# Reading the interface of a minibinder and a clostridial peptidase domain

Our starting design is a 66-residue minibinder that lays a short strand and two helices against its target, a peptidase S24/S26A/S26B/S26C domain-containing protein from Clostridia. All structures and effects on binding described here are computed predictions, not measurements.

Target sequence: MDGKKRVKLEELLPIIEEKLSAGGTVVLPITGTSMLPLLVAGRDKVTLKSAVLPLEKDAIPFYRRDDGAFVLHRKVGEDENGYVMCGDNQWVREHGITDKNIIGEVAFITRKGKTFSVGSRRYRLYVKLWKFLFPVRKYIVKIRGKLGK

Starting binder sequence: QDVEFDPEVFKNFLEAIIDLYKQGNPNARALYEYLLKIVERAAKDDKEREKFRAAYEYLLKKAEEQ

This is the structural model for those sequences.
Amino acid sequence: MDGKKRVKLEELLPIIEEKLSAGGTVVLPITGTSMLPLLVAGRDKVTLKSAVLPLEKDAIPFYRRDDGAFVLHRKVGEDENGYVMCGDNQWVREHGITDKNIIGEVAFITRKGKTFSVGSRRYRLYVKLWKFLFPVRKYIVKIRGKLGK
Amino acid sequence: QDVEFDPEVFKNFLEAIIDLYKQGNPNARALYEYLLKIVERAAKDDKEREKFRAAYEYLLKKAEEQ
């Protein structure tokens, strides 16, 4: 009946860590909605590299919270307790993420089958505009949730 | 936190392991066996399991011949 099985992301971690520690990259599929509008679950993927620590402005680390949850969100700031994180589809900031939590960071994005670097001009423009719109993001996300859900 | 067993996703992990093997990584063989155990459990039927195993064994054999 159901043709697909699930694998815990934790089971893939040894492969991810070994590849990244060897200086390589790993492709992860997108799940969830927290990085909308940039990344759509089931459609899009990211390519991870070893994180450059400390994280640069606007980096998208792949990290593990202290409670064990895996997260792919954007670094939006820093404070005395570490990195401040927020998903592109969210407006509530997460605090307390430090270097110990970081598994890797996004180097390339595969969106609608097209792959581009996080250094590309179009992507950087998206980041700049989306950050500029942060004061009204709550409205944008809520409206999209009611219409596109 | 679950990832659906999608042949394309697991092909990417297979390719990552092959790259490690080509680089002489001492853990590549163990990671291959580890990934095979995951695939054997997660694949929907024996046809899918064998397809994945055959691809990896072929690529590994080619890498060993170099």

The binder's N-terminal segment runs alongside a target strand, with backbone hydrogen bonds from Q1, V3 and F5 to target L9, V7 and K5, respectively. From binder helix 1, F10 rests on target V7 and L12, F13 on target L12, I15, I16 and V26, and L20 on target E18 and K19. From helix 2, L31, Y34 and L35 gather around target I15. Polar contacts border these hydrophobic ones: binder N25 and N27 hydrogen-bond to target E18, while binder E8, D19 and R41 form salt bridges with target K45, K19 and E11.

Each round makes several substitutions in the best design so far. Substitutions always refer to the binder, and target residues are labelled as such.

## Round 1: D2Q/K44Y

The predicted affinity conferred by D2Q/K44Y trails that of the starting design. In the binder's strand, D2 forms a salt bridge with target K8, whereas neutral Q2 only lies against target R6, V7 and K8. Y44, in a loop, gains a contact with target K5, but binder F10 loses target L12. Either loss could contribute, and we do not keep the pair.

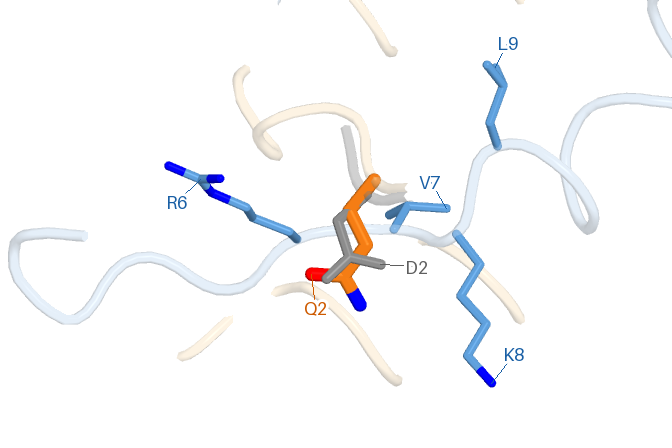
D2Q beside target R6, V7, K8 and L9, with the old side chain in gray, the new one in orange and target residues in blue. Only one of the repeated predictions is pictured each time, with dashes for its possible hydrogen bonds; the text follows the consensus of the predictions, so the two can differ.

## Round 2: N25L/L31V/Y34L/R41Q

N25L/L31V/Y34L/R41Q seems to diminish predicted affinity sharply. No reliable bound arrangement emerges, so we reason from the old contacts. Leucine cannot reproduce N25's hydrogen bond to target E18, and glutamine lacks the charge that pairs R41 with target E11. Smaller side chains at 31 and 34 may also uncover target P14 and I15. The starting design stays.

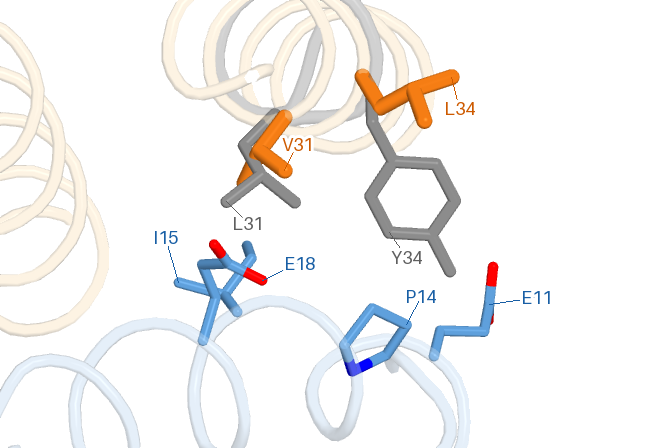
Y34L and L31V near target E11, P14, I15 and E18, with the variant laid onto the earlier design's pose.

## Round 3: F10L/N25A

With F10L/N25A, the modelled binder is likely looser than the best design so far. Neither new residue keeps a consistent hold on the target. Leucine apparently falls short of target V7 and L12, which the phenylalanine ring reaches, and alanine cannot hydrogen-bond to target E18. Binder F5 picks up target V7, but N12 loses target V27. Both substitutions are dropped.

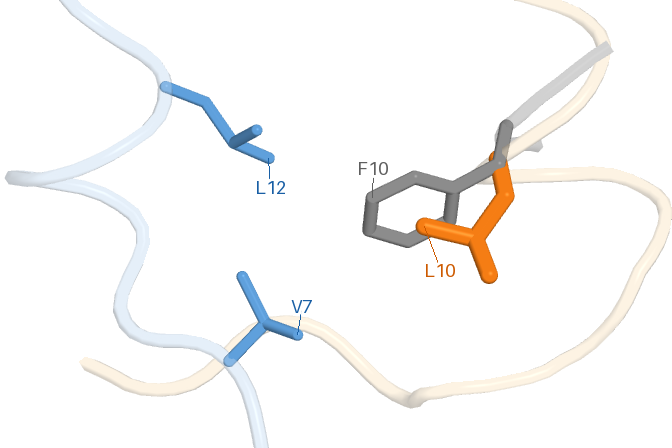
F10L beside target V7 and L12.

## Round 4: L20D/L35R

The L20D/L35R variant shows much poorer predicted binding, and its placement on the target is uncertain. Both substitutions put charge where a leucine makes nonpolar contact. D20 would sit near the like charge of target E18, and R35 would face hydrophobic target I15. Either mismatch is a plausible cause, and we retain both leucines.

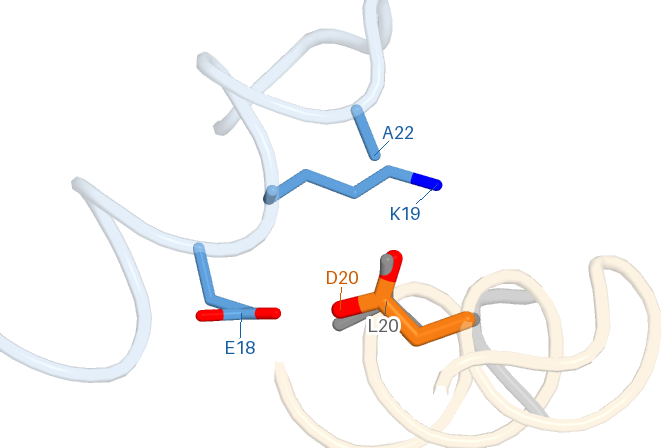
L20D near target E18, K19 and A22, with the variant laid onto the earlier design's pose.

## Round 5: Q1N/D2E/V3I/Y34R

Should Q1N/D2E/V3I/Y34R be adopted, the target is expected to be held about equally tightly. N1 preserves the contacts of Q1. I3 keeps its backbone pairing and extends its reach from target L9 to L12, P29 and T31. However, E2 lacks the salt bridge to target K8, and R34 touches only target P14, giving up the tyrosine's contacts with target E11 and I15. Gains and losses may cancel, and the starting design remains our reference.

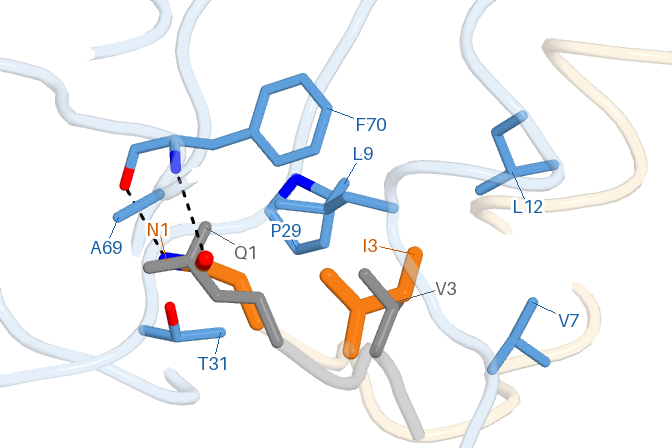
V3I and Q1N among target V7, L9, L12, P29, T31, A69 and F70.

## Round 6: F10V/F13W

Next to the best design so far, the F10V/F13W variant is predicted to bind far worse. It has no dependable docked structure. The two phenylalanines share the hydrophobic surface around target L12, so valine may leave a gap while tryptophan crowds target I15 and I16. Shrinking one side chain need not make room for enlarging its neighbour. We keep neither change.

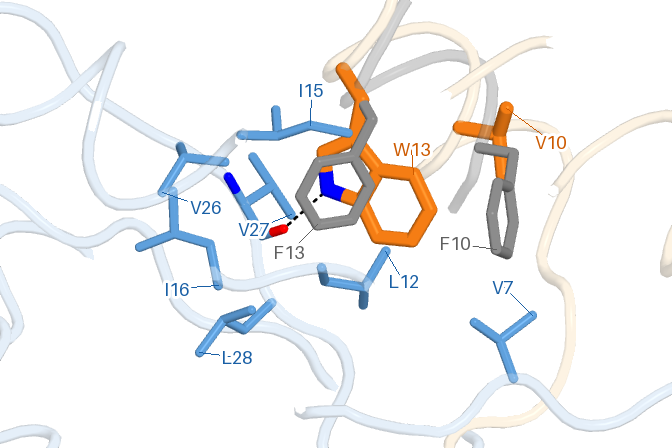
F13W and F10V against target V7, L12, I15, I16, V26, V27 and L28.

## Round 7: F10Y/A16V/L20E/L31V

The computed affinity conferred by F10Y/A16V/L20E/L31V falls far below that of the best design so far. Without a trustworthy complex, we can only list suspects. Y10 brings a hydroxyl toward nonpolar target V7 and L12, V16 adds bulk against target K19, E20 may repel target E18, and V31 has less reach toward target P14 and I15. The set is discarded.

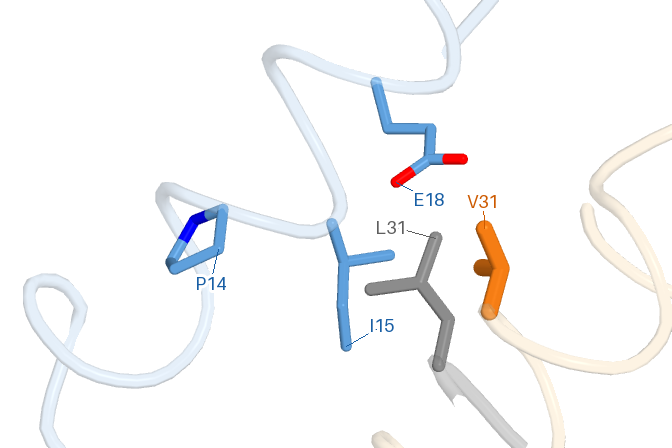
L31V beside target P14, I15 and E18.

## Round 8: E8G/L31N

E8G/L31N appears to lower modelled affinity greatly, leaving the binding geometry unresolved. Glycine removes the salt bridge to target K45, and its flexibility tends to destabilize helices. Asparagine puts a polar amide where L31 covers target P14 and I15. We cannot separate these effects, and neither substitution goes forward.

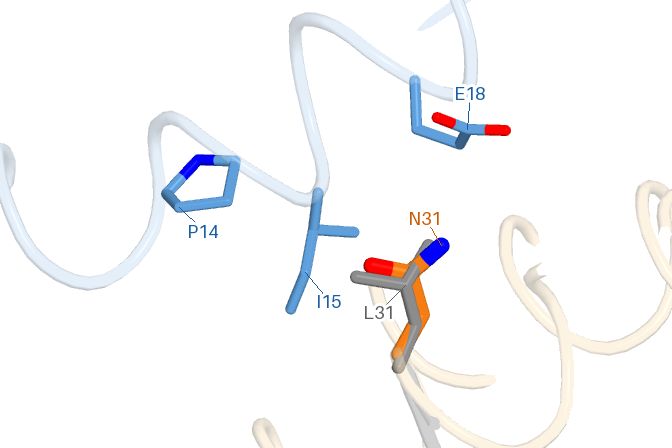
L31N beside target P14, I15 and E18.

## Round 9: E8R/L20I/Y34W/R41M

With E8R/L20I/Y34W/R41M, the binder is predicted to be much looser than the best design so far. Again there is no convincing bound structure. R8 would face the like charge of target K45, and M41 cannot form a salt bridge with target E11. I20 and W34 also reshape the surfaces meeting the target helix. The starting design stands.

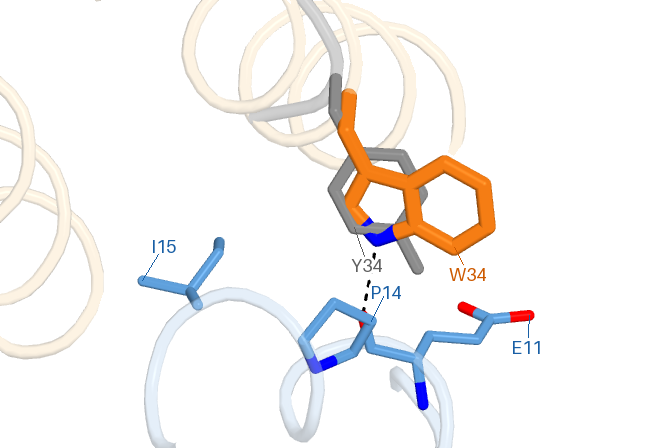
Y34W beside target E11, P14 and I15.

## Round 10: D2S/V3I/E4P/Y34R

The D2S/V3I/E4P/Y34R variant shows better predicted binding. S2 trades the salt bridge with target K8 for hydrogen bonding to target R6, and I3 again spreads over target L9, L12, P29 and T31. R34 now hydrogen-bonds to the backbone of target E11 and lies along target P14 and I15, much as tyrosine did. P4 gives up salt bridges to target K4 and R6 and only grazes the surface, though its ring may stiffen the binder's backbone.

Round 5 also contains V3I/Y34R without a net gain, so the differences at positions 1, 2 and 4 probably matter. All four substitutions are carried forward as the best design so far.

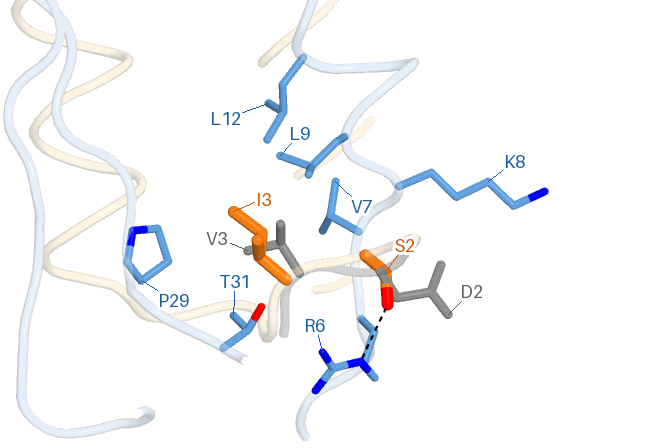
V3I and D2S among target R6, V7, K8, L9, L12, P29 and T31.

## Round 11: Q1E/F10N/L20Q/A42V

Should Q1E/F10N/L20Q/A42V be adopted, the target is expected to be held far more weakly. The prediction does not settle on a credible complex. N10 and Q20 replace hydrophobic contact residues with amides, which are costly to shield from water. E1 adds charge beside target A69 and F70, and V42 adds bulk near target K5 and V7. The round 10 design stays.

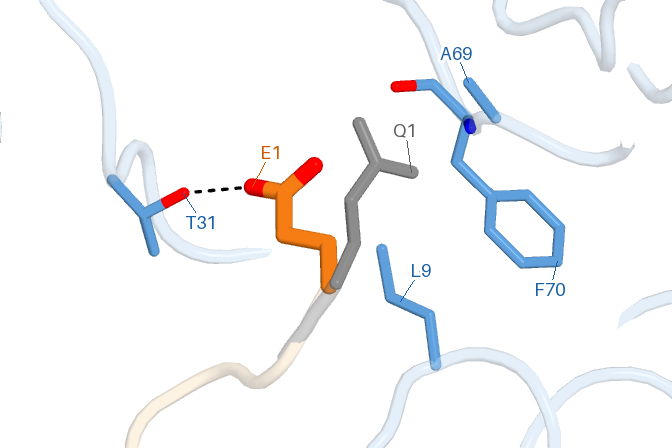
Q1E near target L9, T31, A69 and F70.

## Round 12: S2W/L31W

Next to the best design so far, the S2W/L31W variant binds much worse in the prediction. W2 lies across target R6, V7 and K8 but loses the serine's hydrogen bonding. W31 touches the same residues as leucine, yet binder N27 loses its hydrogen bond to target E18, and R34 lets go of target E11 and P14. The large ring at 31 may be displacing its neighbours. We set both aside.

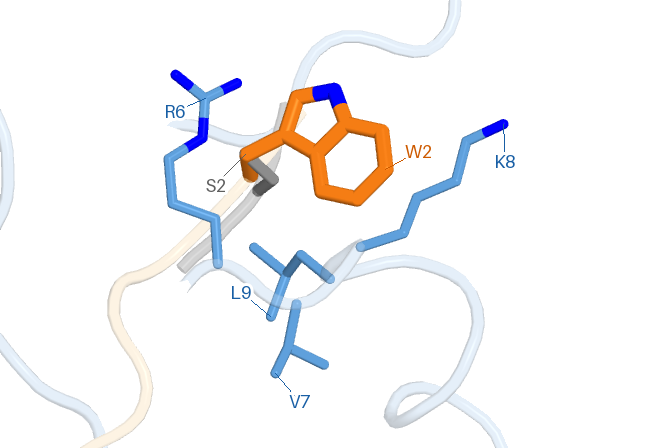
S2W beside target R6, V7, K8 and L9.

## Round 13: Q1R/P4Q/R34N/R41E

The predicted affinity conferred by Q1R/P4Q/R34N/R41E lags well behind that of the best design so far. R1 keeps its backbone bond to target L9 but leaves target A69 and F70. The short N34 makes no lasting contact, and E41 reverses the charge that paired with target E11. Q4 gains a hydrogen bond to target D2 and a contact with target K4, apparently too little to compensate. Nothing is carried forward.

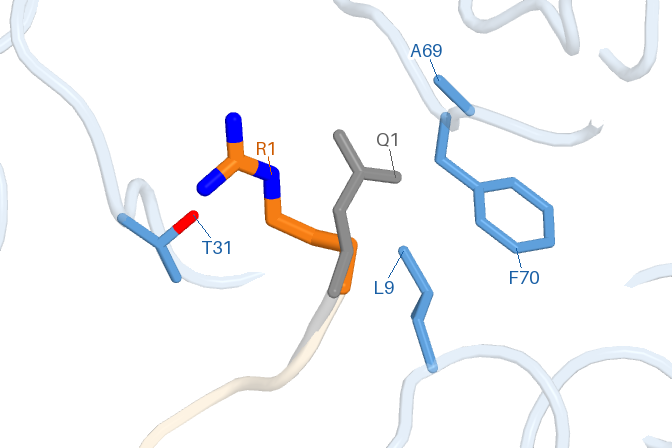
Q1R near target L9, T31, A69 and F70.

## Round 14: Q1H/N25Q

Q1H/N25Q seems to reduce computed affinity markedly. H1 still touches target L9 and F70, but loses target A69 and the hydrogen bond to the backbone of target F70. In the loop between the binder's helices, Q25 merely brushes target E18 and A22. It has the same amide as asparagine, so its lost hydrogen bond suggests that length matters here. Q1 and N25 remain.

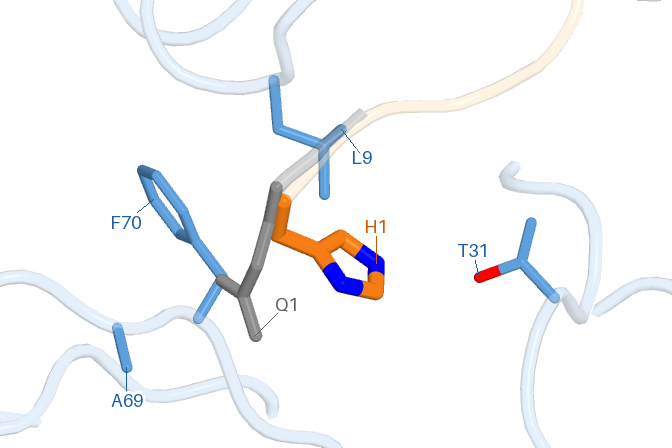
Q1H near target L9, T31, A69 and F70.

## Round 15: Q1N/A16P

With Q1N/A16P, the modelled binder is likely far looser than the best design so far. N1 keeps the hydrogen bonds of Q1, though not its contact with target A69, and P16 still meets target K19. Elsewhere, binder V9 loses target K45, and R34 loses its bond to target E11. Since Q1N appears in round 5 without a net penalty, suspicion falls on proline distorting helix 1. The pair is dropped.

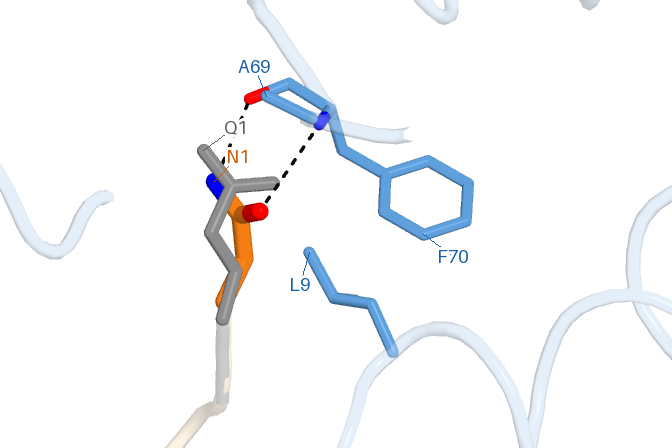
Q1N beside target L9, A69 and F70.

## Round 16: I17V/N27K

The I17V/N27K variant shows improved predicted binding. V17 keeps the contact with target I15 using a smaller side chain. In helix 2, K27 replaces a neutral hydrogen bond to target E18 with a salt bridge. Charge complementarity is the more evident explanation, although neither substitution is tested alone. Both join the best design so far.

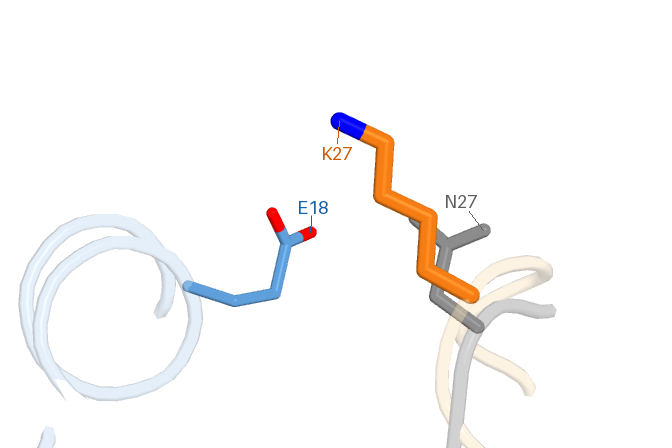
N27K beside target E18.

## Round 17: F13P/L20R/Q23L/I38M

Should F13P/L20R/Q23L/I38M be adopted, the predicted hold on the target becomes much weaker. No well-defined complex results. P13 removes the ring now covering target L12, I15, I16 and L28, and may also kink helix 1. R20 brings positive charge near target K19, M38 alters the fit against target V7 and E11, and position 23 has little contact to lose. We stay with the round 16 design.

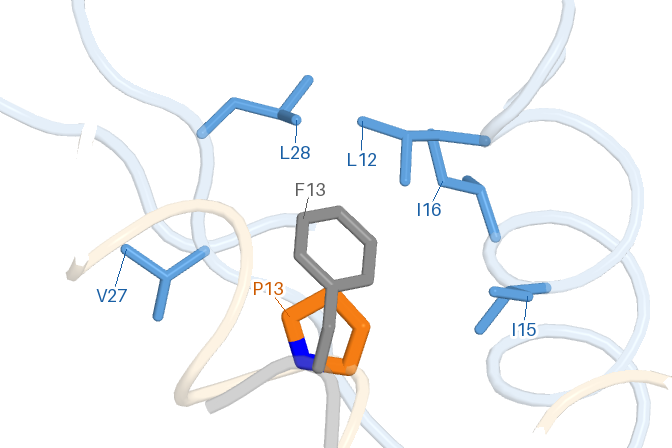
F13P near target L12, I15, I16, V27 and L28, with the variant laid onto the earlier design's pose.

## Round 18: Q1A/I3L/A16V/A43M

Next to the best design so far, the Q1A/I3L/A16V/A43M variant is computed to bind far worse. A1 loses target A69 and the hydrogen bond to target F70. L3 keeps target L9 but misses L12, P29 and T31, suggesting that branching matters as well as size. V16 adds a contact with target I15, while M43, like the alanine before it, stays clear of the target. Binder D6 and V9 also lose target K45, and F13 loses target L28. None of these substitutions is kept.

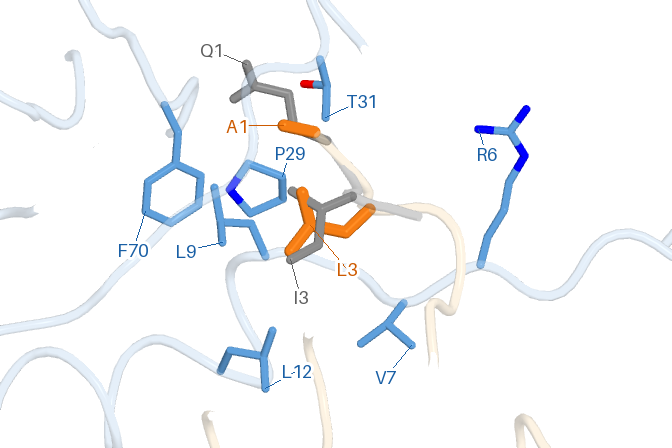
I3L and Q1A among target R6, V7, L9, L12, P29, T31 and F70.

## Round 19: F5Y/L20V/R34P/I38L

The expected affinity conferred by F5Y/L20V/R34P/I38L is far below that of the best design so far. Y5 keeps its backbone bond to target K5 but no longer rests against it. V20 loses target K19, and binder N25 sits less snugly against target E18. P34 abandons target E11 and P14 and may disrupt helix 2. L38 gains target L12, but the set as a whole is discarded.

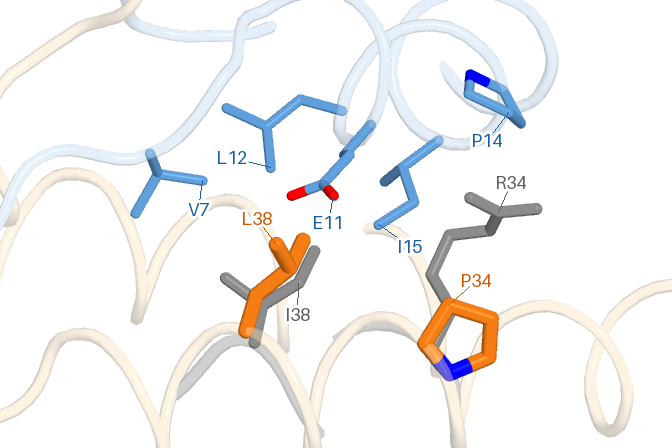
I38L and R34P near target V7, E11, L12, P14 and I15.

## The resulting design

The best design overall comes from round 16 and carries D2S/V3I/E4P/I17V/N27K/Y34R. It is predicted to bind better than the start, with a confidently modelled interface.

Final binder sequence: QSIPFDPEVFKNFLEAVIDLYKQGNPKARALYERLLKIVERAAKDDKEREKFRAAYEYLLKKAEEQ

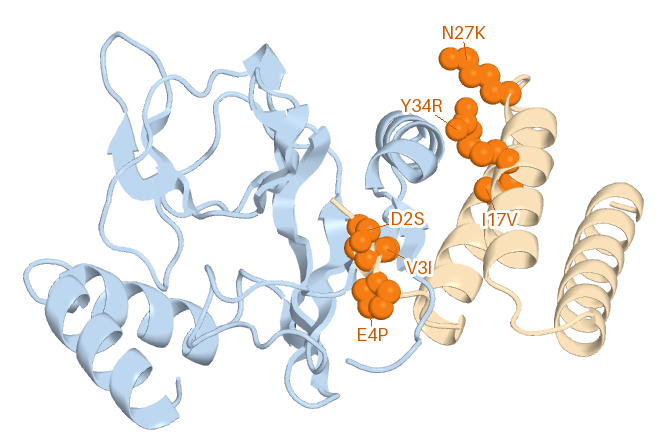
The whole final complex, with the target in pale blue, the binder in pale orange and side chains that differ from the start as orange spheres.

## What this target wants from a binder

Because every round combines substitutions, preferences at single positions are inferences. Along the target strand, the predictions favor backbone pairing through binder positions 1, 3 and 5. They also favor an amide at 1 that reaches target F70, a small hydrogen-bonding serine at 2 beside target R6, and isoleucine at 3 to cover target L9, L12, P29 and T31. Proline is accommodated at 4.

Across target V7, L12 and the helix around I15, the predictions favor closely fitted hydrophobic side chains: phenylalanine at 10 and 13, alanine at 16, valine at 17, leucine at 20, 31 and 35, and isoleucine at 38. Every variant that changes 10, 13, 20 or 31 is predicted to bind worse. Position 34 accepts tyrosine or arginine, both able to lie along target P14 and hydrogen-bond to the backbone of target E11.

Around the rim, the favored pattern is complementary polarity: N25 and K27 for target E18, R41 for target E11, D19 for target K19, and an acidic residue near target K45, which is D6 in the final design. The predictions argue against removing these polar partners, putting polar groups on the hydrophobic patch, crowding it with tryptophan, or placing proline within either helix.